Mutational analysis of an antibody Fv designed against a DUF2513 domain-containing protein

The target was a DUF2513 domain-containing protein from Negativicutes: MKLDYDLIRSLLLMVEEDTDGYINLSVEYFCDKLRTRNHIQIRYHLKYLLDSHFIEGTYTRDAIMDITPLGRNYLDHIRNDTIWNKTKKKLQPLGTVPLTVISQVAASCISSKLGL

The starting Fv, numbered sequentially along each chain, was: VH: QVQLQQSDAELVKPGASVKISCKASGYNVTHSPMHWAKQKPEQGLEWIGYILYKDSSTKYNEKFKGKATLTADKSSSTAYMQLNSLTSEDSAVYFCKRTQSDHWGQGTTLTVSS VL: DIQMTQSPASLSVSVGETVTITCRASENIDNQLAWYQQKQGKSPQLLVYAASHLEDGVPSRFSGSGSGTQYSLKINSLQSEDFGSYYCQHKWSTPYTFGGGTRLEIK

Structure prediction before any mutation:
Amino acid sequence: MKLDYDLIRSLLLMVEEDTDGYINLSVEYFCDKLRTRNHIQIRYHLKYLLDSHFIEGTYTRDAIMDITPLGRNYLDHIRNDTIWNKTKKKLQPLGTVPLTVISQVAASCISSKLGL
Amino acid sequence: QVQLQQSDAELVKPGASVKISCKASGYNVTHSPMHWAKQKPEQGLEWIGYILYKDSSTKYNEKFKGKATLTADKSSSTAYMQLNSLTSEDSAVYFCKRTQSDHWGQGTTLTVSS
Amino acid sequence: DIQMTQSPASLSVSVGETVTITCRASENIDNQLAWYQQKQGKSPQLLVYAASHLEDGVPSRFSGSGSGTQYSLKINSLQSEDFGSYYCQHKWSTPYTFGGGTRLEIK
């Protein structure tokens, strides 16, 4: 399945807001909050984030437990709506890119906004 | 320890309503759905639906829409299932169940007798 | 809705035998399948989650396998405490339907 970078951002924001390493989130929680998304897409992206170590938990137990330092570092580049929209616009001609490239482009957008 | 304690068996007349409770203890209920199931000997187990405690959002098996109403009280960690317009087909054992682990309530036997 | 076809409906066997129970889903459920054991008059108890993962405290003579639409529960060297009913349930998409059950009886 092709990665949806808007969905990845939404999932990371939700995990950061509603976990502290001790509270488990199930797939039903994400589906209820993201009603316009298909559960297959949500499950795929949760597995991707677990496998990339952006979030912690146990997929087979349906338990998402926390955002990792790696996931938080990525989210911190793209959490601002203005920065995120500029980042997506700059990346649109390239299609699919690694998340590290997304965060690098977002860092450039942040620096430009600050006049650095 | 996670425990799910259901309300006692009910004997009711056709056309009545009943409200079955399921009190959870030993975990944070807020983000965990509570599921409900019906069991009759000839039909086995049927999934009714779930409720999330945080905002009382629900999902129902279409077969039980209009029959069952799921509610929850986050402050008491108690989920409820109301069954309306009871008939003999509603006579069964009803279970609550937590999603994230193997914890079932003990079951509540409902008998609808004319 | 996803239909779960469980077989056999009943089975009469002796202690020490090996038993296999199957569930077929009407569409791919991506290993989102649980197996339960239920003793008469008791609540169901989880044996296997995510098709192949054994629940803590469940004896190693139980095992789950399968993928896609085809799943199995195997009981090696059946013990007297294993008699009862067995159910599969998928947890892929709502409604989370159950198989019809398998009644395992002592011969």

All structures and changes in binding were predicted by computation, and none was confirmed by measurement.

The first design changed heavy-chain threonine 99 to serine in CDR-H3, where the threonine had grazed target Glu28 and Asp62. Predicted binding after this mutation was reduced. Ser99 formed a hydrogen bond to target Glu28, so the contacts did not explain the loss, although the branched threonine may have helped shape the loop. The starting Fv remained the best design so far.

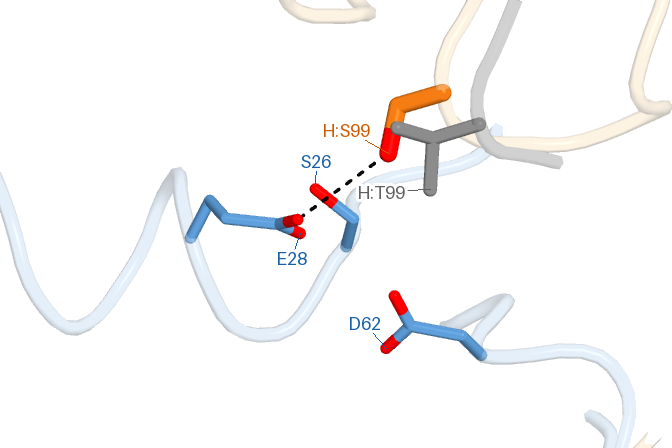
Heavy-chain threonine 99 to serine, with the old side chain in gray, the new one in orange, and target Ser26, Glu28 and Asp62 in blue. These views use one predicted model apiece and draw its polar contacts as dashes; the description keeps to bonds found in a majority of the models.

The next design changed light-chain tryptophan 92 to leucine in CDR-L3. The tryptophan had rested against the helical target residues His39, Ile40 and Arg43, with its backbone hydrogen-bonded to His39 and Arg43. Computed affinity decreased sharply relative to the starting Fv. Leu92 still touched target His39 and kept the bond to Arg43 but lost the other interactions, while heavy-chain Leu52 gained contact with target Tyr29. In this setting, leucine probably fitted the helix surface less well than the broad indole ring.

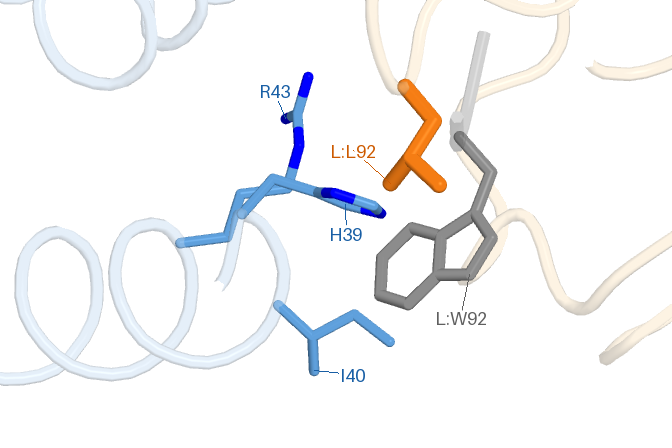
Light-chain tryptophan 92 to leucine, with target His39, Ile40 and Arg43.

Light-chain tyrosine 49 to lysine was then combined with light-chain alanine 50 to tyrosine. Framework Tyr49 had lain against target Thr60 and Arg61 and hydrogen-bonded to the latter, while Ala50 in CDR-L2 had touched Thr60. The predicted outcome was a large loss of binding. The complex could not be modelled reliably, leaving no contacts to interpret. Lysine may have repelled target Arg61, or tyrosine may have crowded Thr60, but the effects were not separated.

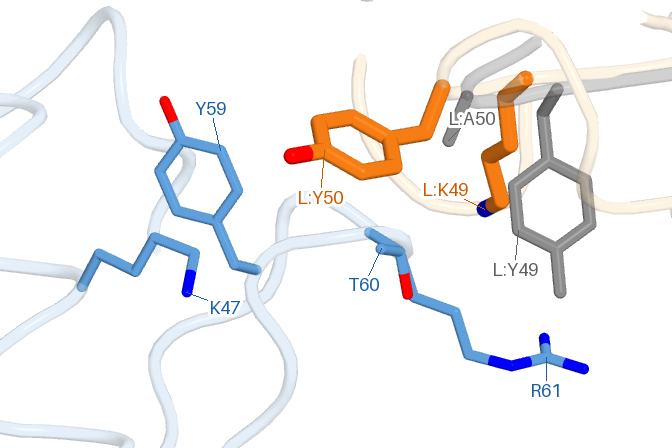
Light-chain tyrosine 49 to lysine and alanine 50 to tyrosine, with target Lys47, Tyr59, Thr60 and Arg61.

Another design paired heavy-chain asparagine 28 to phenylalanine in CDR-H1 with light-chain histidine 53 to tyrosine in CDR-L2. Asn28 had only brushed target Ile23, and His53 had rested on target Thr60. The pair was expected to strengthen binding, and both mutations were carried forward in the new best design so far. Phe28 lay against target Tyr22, and Tyr53 preserved the Thr60 contact. The added contact between aromatic rings was a plausible source of the gain, although neither mutation was tested alone.

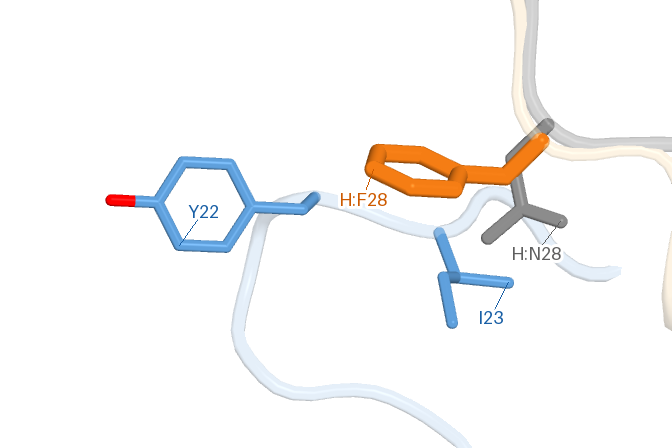
Heavy-chain asparagine 28 to phenylalanine, with target Tyr22 and Ile23.

In CDR-L3, light-chain tryptophan 92 to tyrosine was tried with light-chain tyrosine 96 to asparagine. Trp92 had covered target His39, Ile40 and Arg43, and Tyr96 had hydrogen-bonded to target Glu28. With these mutations, the modelled association seemed to deteriorate greatly. Tyr92 retained the backbone hydrogen bonds but leaned only on His39, Asn96 scarcely reached Glu28, and light-chain Gln32 lost its hydrogen bond to target Arg43. The shorter reach of either new side chain could have contributed.

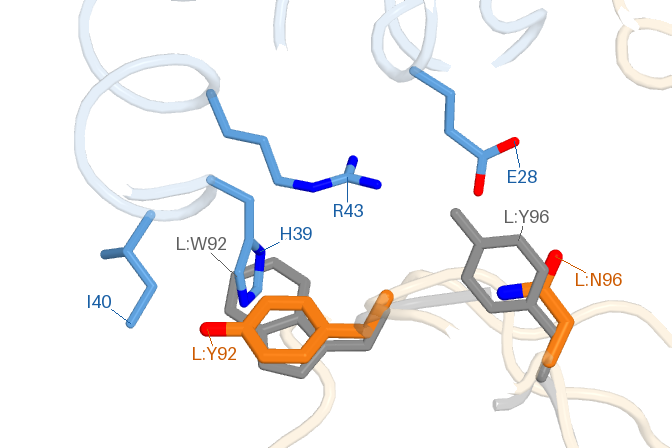
Light-chain tryptophan 92 to tyrosine and tyrosine 96 to asparagine, with target Glu28, His39, Ile40 and Arg43.

Heavy-chain leucine 52 to asparagine in CDR-H2 was next combined with light-chain tyrosine 49 to aspartate. Leu52 had contacted target Asp32, and Tyr49 had engaged target Thr60 and Arg61. Predicted binding was much reduced compared with the best design so far. No dependable arrangement of the complex emerged. Each mutation replaced nonpolar surface with a short polar group, which may have weakened packing at either site.

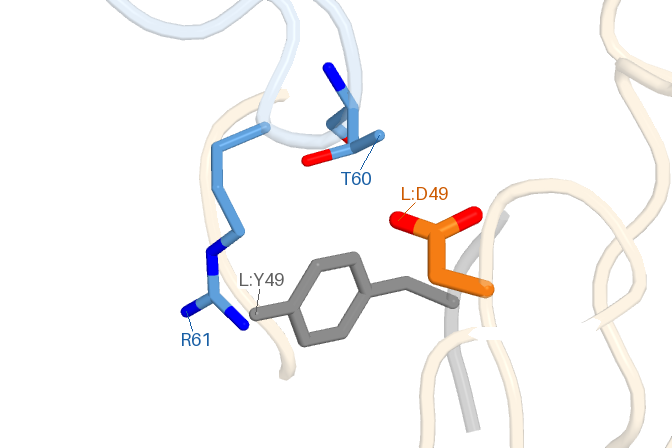
Light-chain tyrosine 49 to aspartate, with target Thr60 and Arg61.

The following design changed light-chain serine 93 to valine in CDR-L3, where the serine had touched target His39. Computed affinity was maintained, and the mutation was not adopted. Val93 made the same contact, suggesting that it did not depend on the serine hydroxyl.

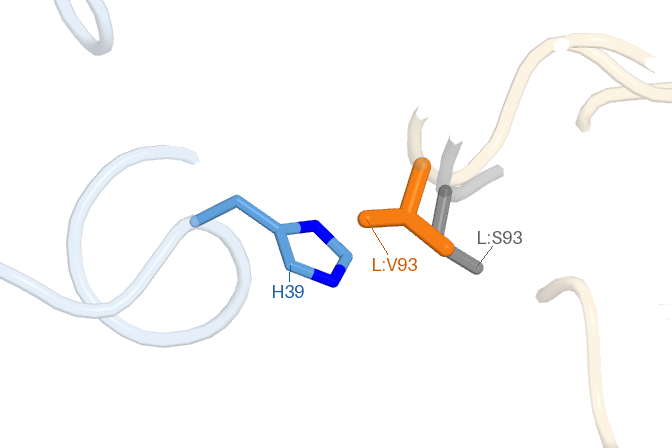
Light-chain serine 93 to valine, with target His39.

Light-chain tyrosine 53 to asparagine removed the ring that had rested on target Thr60. The predicted outcome was no real change in binding, and Tyr53 was retained. Asn53 made only marginal contact with Thr60, so a ring here appeared to contribute little. This pointed indirectly to heavy-chain Phe28 as the source of the earlier gain, without establishing it.

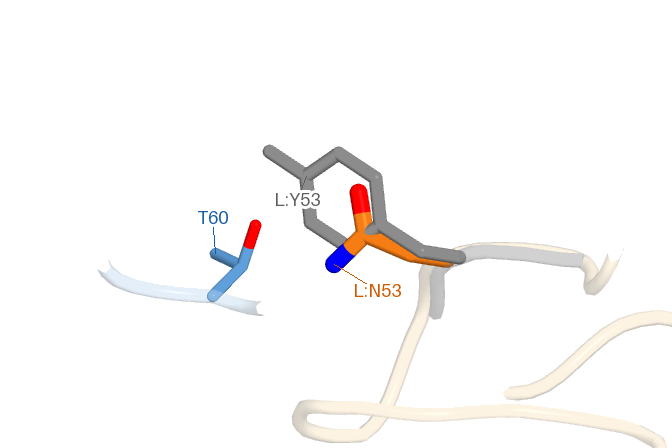
Light-chain tyrosine 53 to asparagine, with target Thr60.

Heavy-chain glutamine 100 to glycine in CDR-H3 was paired with light-chain tryptophan 92 to leucine. Gln100 had loosely bordered target Asn24 to Ser26 and Arg61 to Ala63, while Trp92 had spanned target His39, Ile40 and Arg43. These mutations were expected to weaken binding substantially. Gly100 only skimmed Arg61, and Leu92 contacted only His39. Heavy-chain His31 also lost contact with target Asp18 and Tyr29, as did heavy-chain Pro33 with target Glu28. Because Leu92 alone had already caused a large predicted loss, the effect of glycine could not be judged.

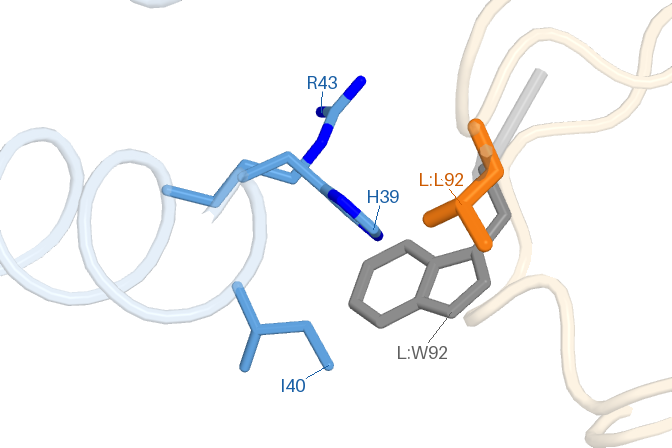
Light-chain tryptophan 92 to leucine, with target His39, Ile40 and Arg43.

A further design combined heavy-chain glutamine 100 to aspartate with light-chain glutamate 55 to isoleucine in CDR-L2. Gln100 had made the same loose contacts, and Glu55 had formed a salt bridge with target Arg61. With this pair, the modelled association seemed to deteriorate markedly. Asp100 only grazed target Asn24, Ile55 hardly met Arg61, and light-chain Tyr49 lost its hydrogen bond to that arginine. Heavy-chain Asp102 gained a salt bridge to target Arg61, and heavy-chain His31 a hydrogen bond to the backbone of target Asp18, but these apparently did not compensate. Disruption around Arg61 was a likely cause, though a cost from Asp100 could not be excluded.

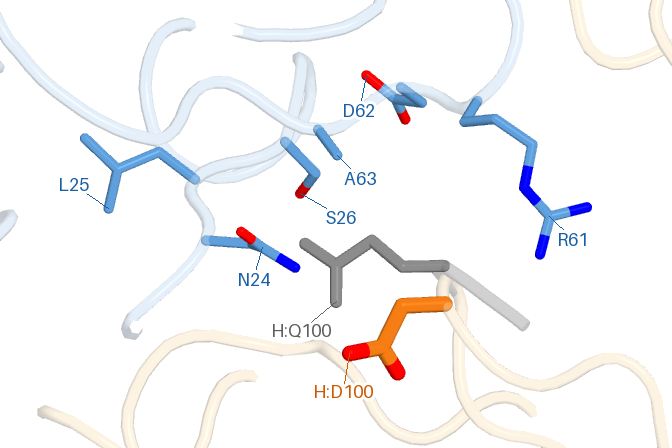
Heavy-chain glutamine 100 to aspartate, with target Asn24 to Ser26 and Arg61 to Ala63.

Heavy-chain phenylalanine 28 to glutamate was then tried with light-chain tryptophan 92 to tyrosine. Phe28 had lain against target Tyr22, and Trp92 against target His39, Ile40 and Arg43. Predicted binding was greatly reduced. Heavy-chain Glu28 found no stable partner, and heavy-chain His31 lost contact with target Asp18, Leu25 and Tyr29. Tyr92 gave up the Ile40 contact and the backbone bond to His39. A loosened CDR-H1, a poorer fit in CDR-L3, or both may have been responsible.

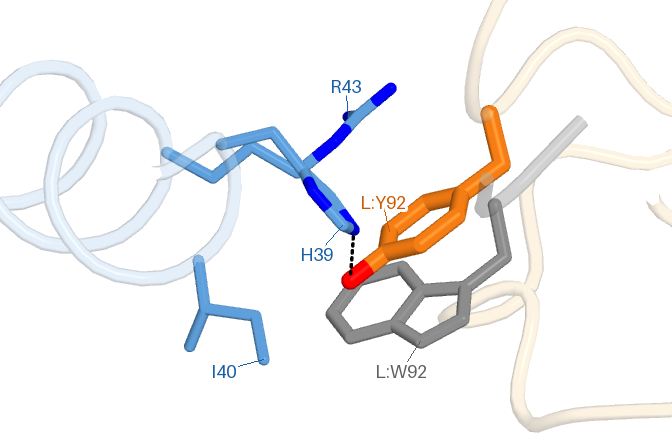
Light-chain tryptophan 92 to tyrosine, with target His39, Ile40 and Arg43.

Light-chain tryptophan 92 to tyrosine was also examined alone, at the same patch of target His39, Ile40 and Arg43. Computed affinity decreased steeply relative to the best design so far. Tyr92 touched His39 and Arg43 but lacked the Ile40 contact and the backbone hydrogen bonds. An aromatic ring as such therefore seemed insufficient, and this mutation could have accounted for the losses in both paired designs that contained it.

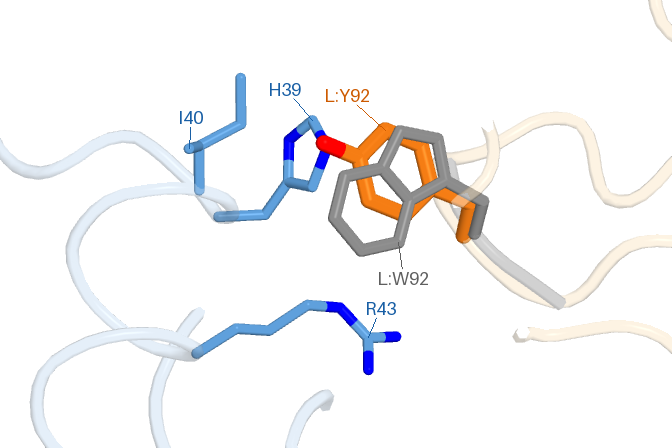
Light-chain tryptophan 92 to tyrosine, beside target His39, Ile40 and Arg43.

The next design changed heavy-chain proline 33 to phenylalanine in CDR-H1, where the proline had contacted target Glu28. The predicted outcome was a large gain in binding, and this became the best design so far. Phe33 extended across target Glu28, Tyr29 and Asp32. In the heavy chain, Tyr50 gained a hydrogen bond to target Glu28, Lys54 gained one to target Tyr29, and Leu52 shifted from target Asp32 to Tyr29. The larger ring probably filled space along this helix and helped seat the neighbouring CDR-H2.

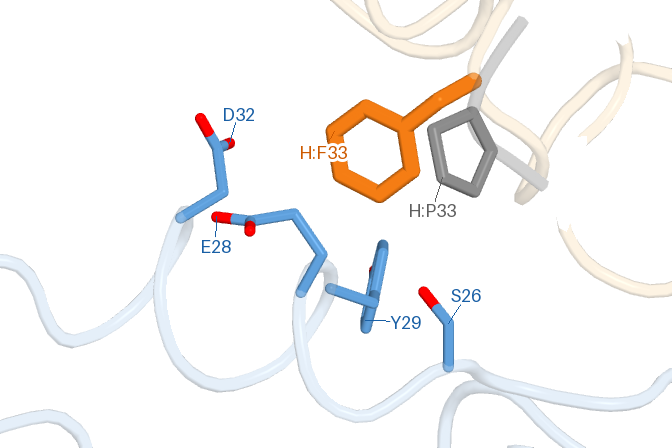
Heavy-chain proline 33 to phenylalanine, with target Ser26, Glu28, Tyr29 and Asp32.

With heavy-chain Phe33 in place, light-chain tryptophan 92 to isoleucine was tested. Trp92 had still covered target His39, Ile40 and Arg43. The modelled association seemed to hold, and the tryptophan was kept. Ile92 contacted His39 and Arg43 and retained the backbone bond to Arg43, while heavy-chain Tyr50 gained contact with target Asp32. Contact with Ile40 was thus dispensable here, and the contacts did not clearly explain why isoleucine fared better than leucine or tyrosine. Its branched shape may have suited the site, or Phe33 may have made the interface more tolerant.

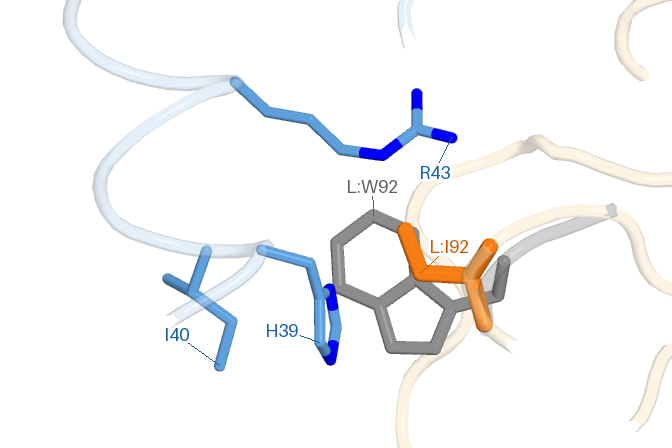
Light-chain tryptophan 92 to isoleucine, with target His39, Ile40 and Arg43.

Heavy-chain glutamine 100 to leucine replaced a residue that by now touched target Ser26 and hydrogen-bonded to the backbone of target Asp62. The mutation was expected to leave binding essentially unchanged and was not carried forward. Leu100 only brushed target Arg61 and Asp62, suggesting that the glutamine's interactions had offered little net benefit.

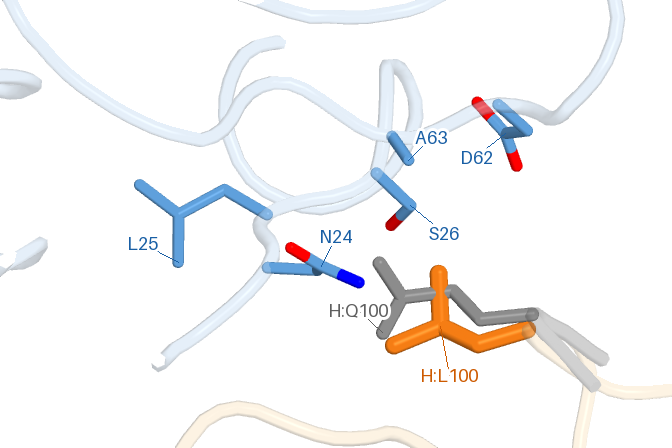
Heavy-chain glutamine 100 to leucine, with target Asn24, Leu25, Ser26, Asp62 and Ala63.

Light-chain tyrosine 53 to asparagine was repeated in the design carrying heavy-chain Phe33, where the tyrosine still rested on target Thr60. Predicted binding was about unchanged, and Tyr53 stayed. Asn53 again scarcely reached Thr60, consistent with a minor role for this position.

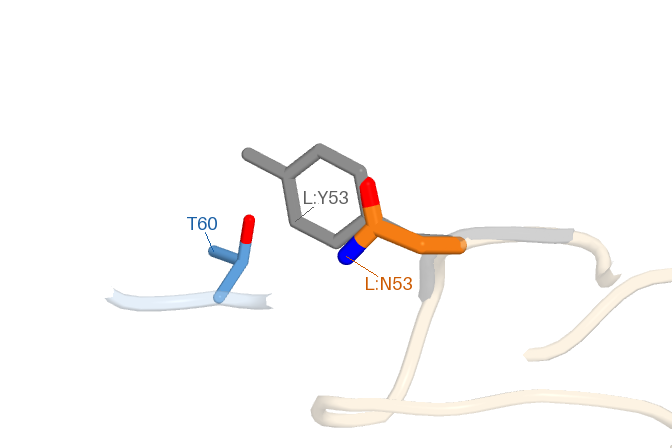
Light-chain tyrosine 53 to asparagine, beside target Thr60.

The best design overall combined heavy-chain asparagine 28 to phenylalanine, heavy-chain proline 33 to phenylalanine and light-chain histidine 53 to tyrosine. It was predicted to bind far better than the starting Fv, and its interface was modelled with confidence.

Its sequence was: VH: QVQLQQSDAELVKPGASVKISCKASGYFVTHSFMHWAKQKPEQGLEWIGYILYKDSSTKYNEKFKGKATLTADKSSSTAYMQLNSLTSEDSAVYFCKRTQSDHWGQGTTLTVSS VL: DIQMTQSPASLSVSVGETVTITCRASENIDNQLAWYQQKQGKSPQLLVYAASYLEDGVPSRFSGSGSGTQYSLKINSLQSEDFGSYYCQHKWSTPYTFGGGTRLEIK

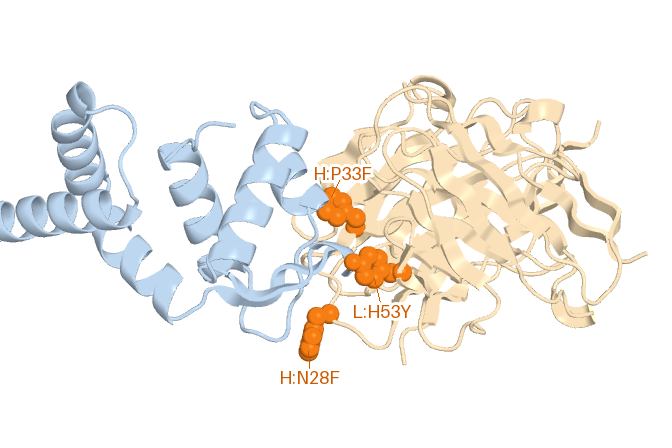
The final complex, with the target in pale blue, the binder in pale orange and the side chains that differ from the start as orange spheres.

The predictions most clearly favored a large aromatic side chain, phenylalanine, at heavy-chain position 33, against target Glu28, Tyr29 and Asp32. Around it, heavy-chain His31 and Leu52 supplied packing, Tyr50 and Ser57 supplied hydrogen bonds, and Lys54 and Asp55 paired with target Asp18 and Lys33, respectively. Heavy-chain Phe28 was favored less certainly, since it was introduced with another mutation and was not among the main final contacts. In the light chain, the predictions favored keeping Trp92 against target His39, Ile40 and Arg43, with isoleucine tolerated alongside heavy-chain Phe33. Paired mutations also suggested keeping aromatic Tyr49, small Ala50 and acidic Glu55 of the light chain around target Thr60 and Arg61, and light-chain Tyr96 as a hydrogen-bond partner for target Glu28.

Light-chain positions 53 and 93 accepted the substitutions tried, and heavy-chain position 100 accepted leucine. The predictions argued against leucine or tyrosine at light-chain position 92, serine at heavy-chain position 99 and, more tentatively, a charged residue at light-chain position 49 or loss of the negative charge at light-chain position 55.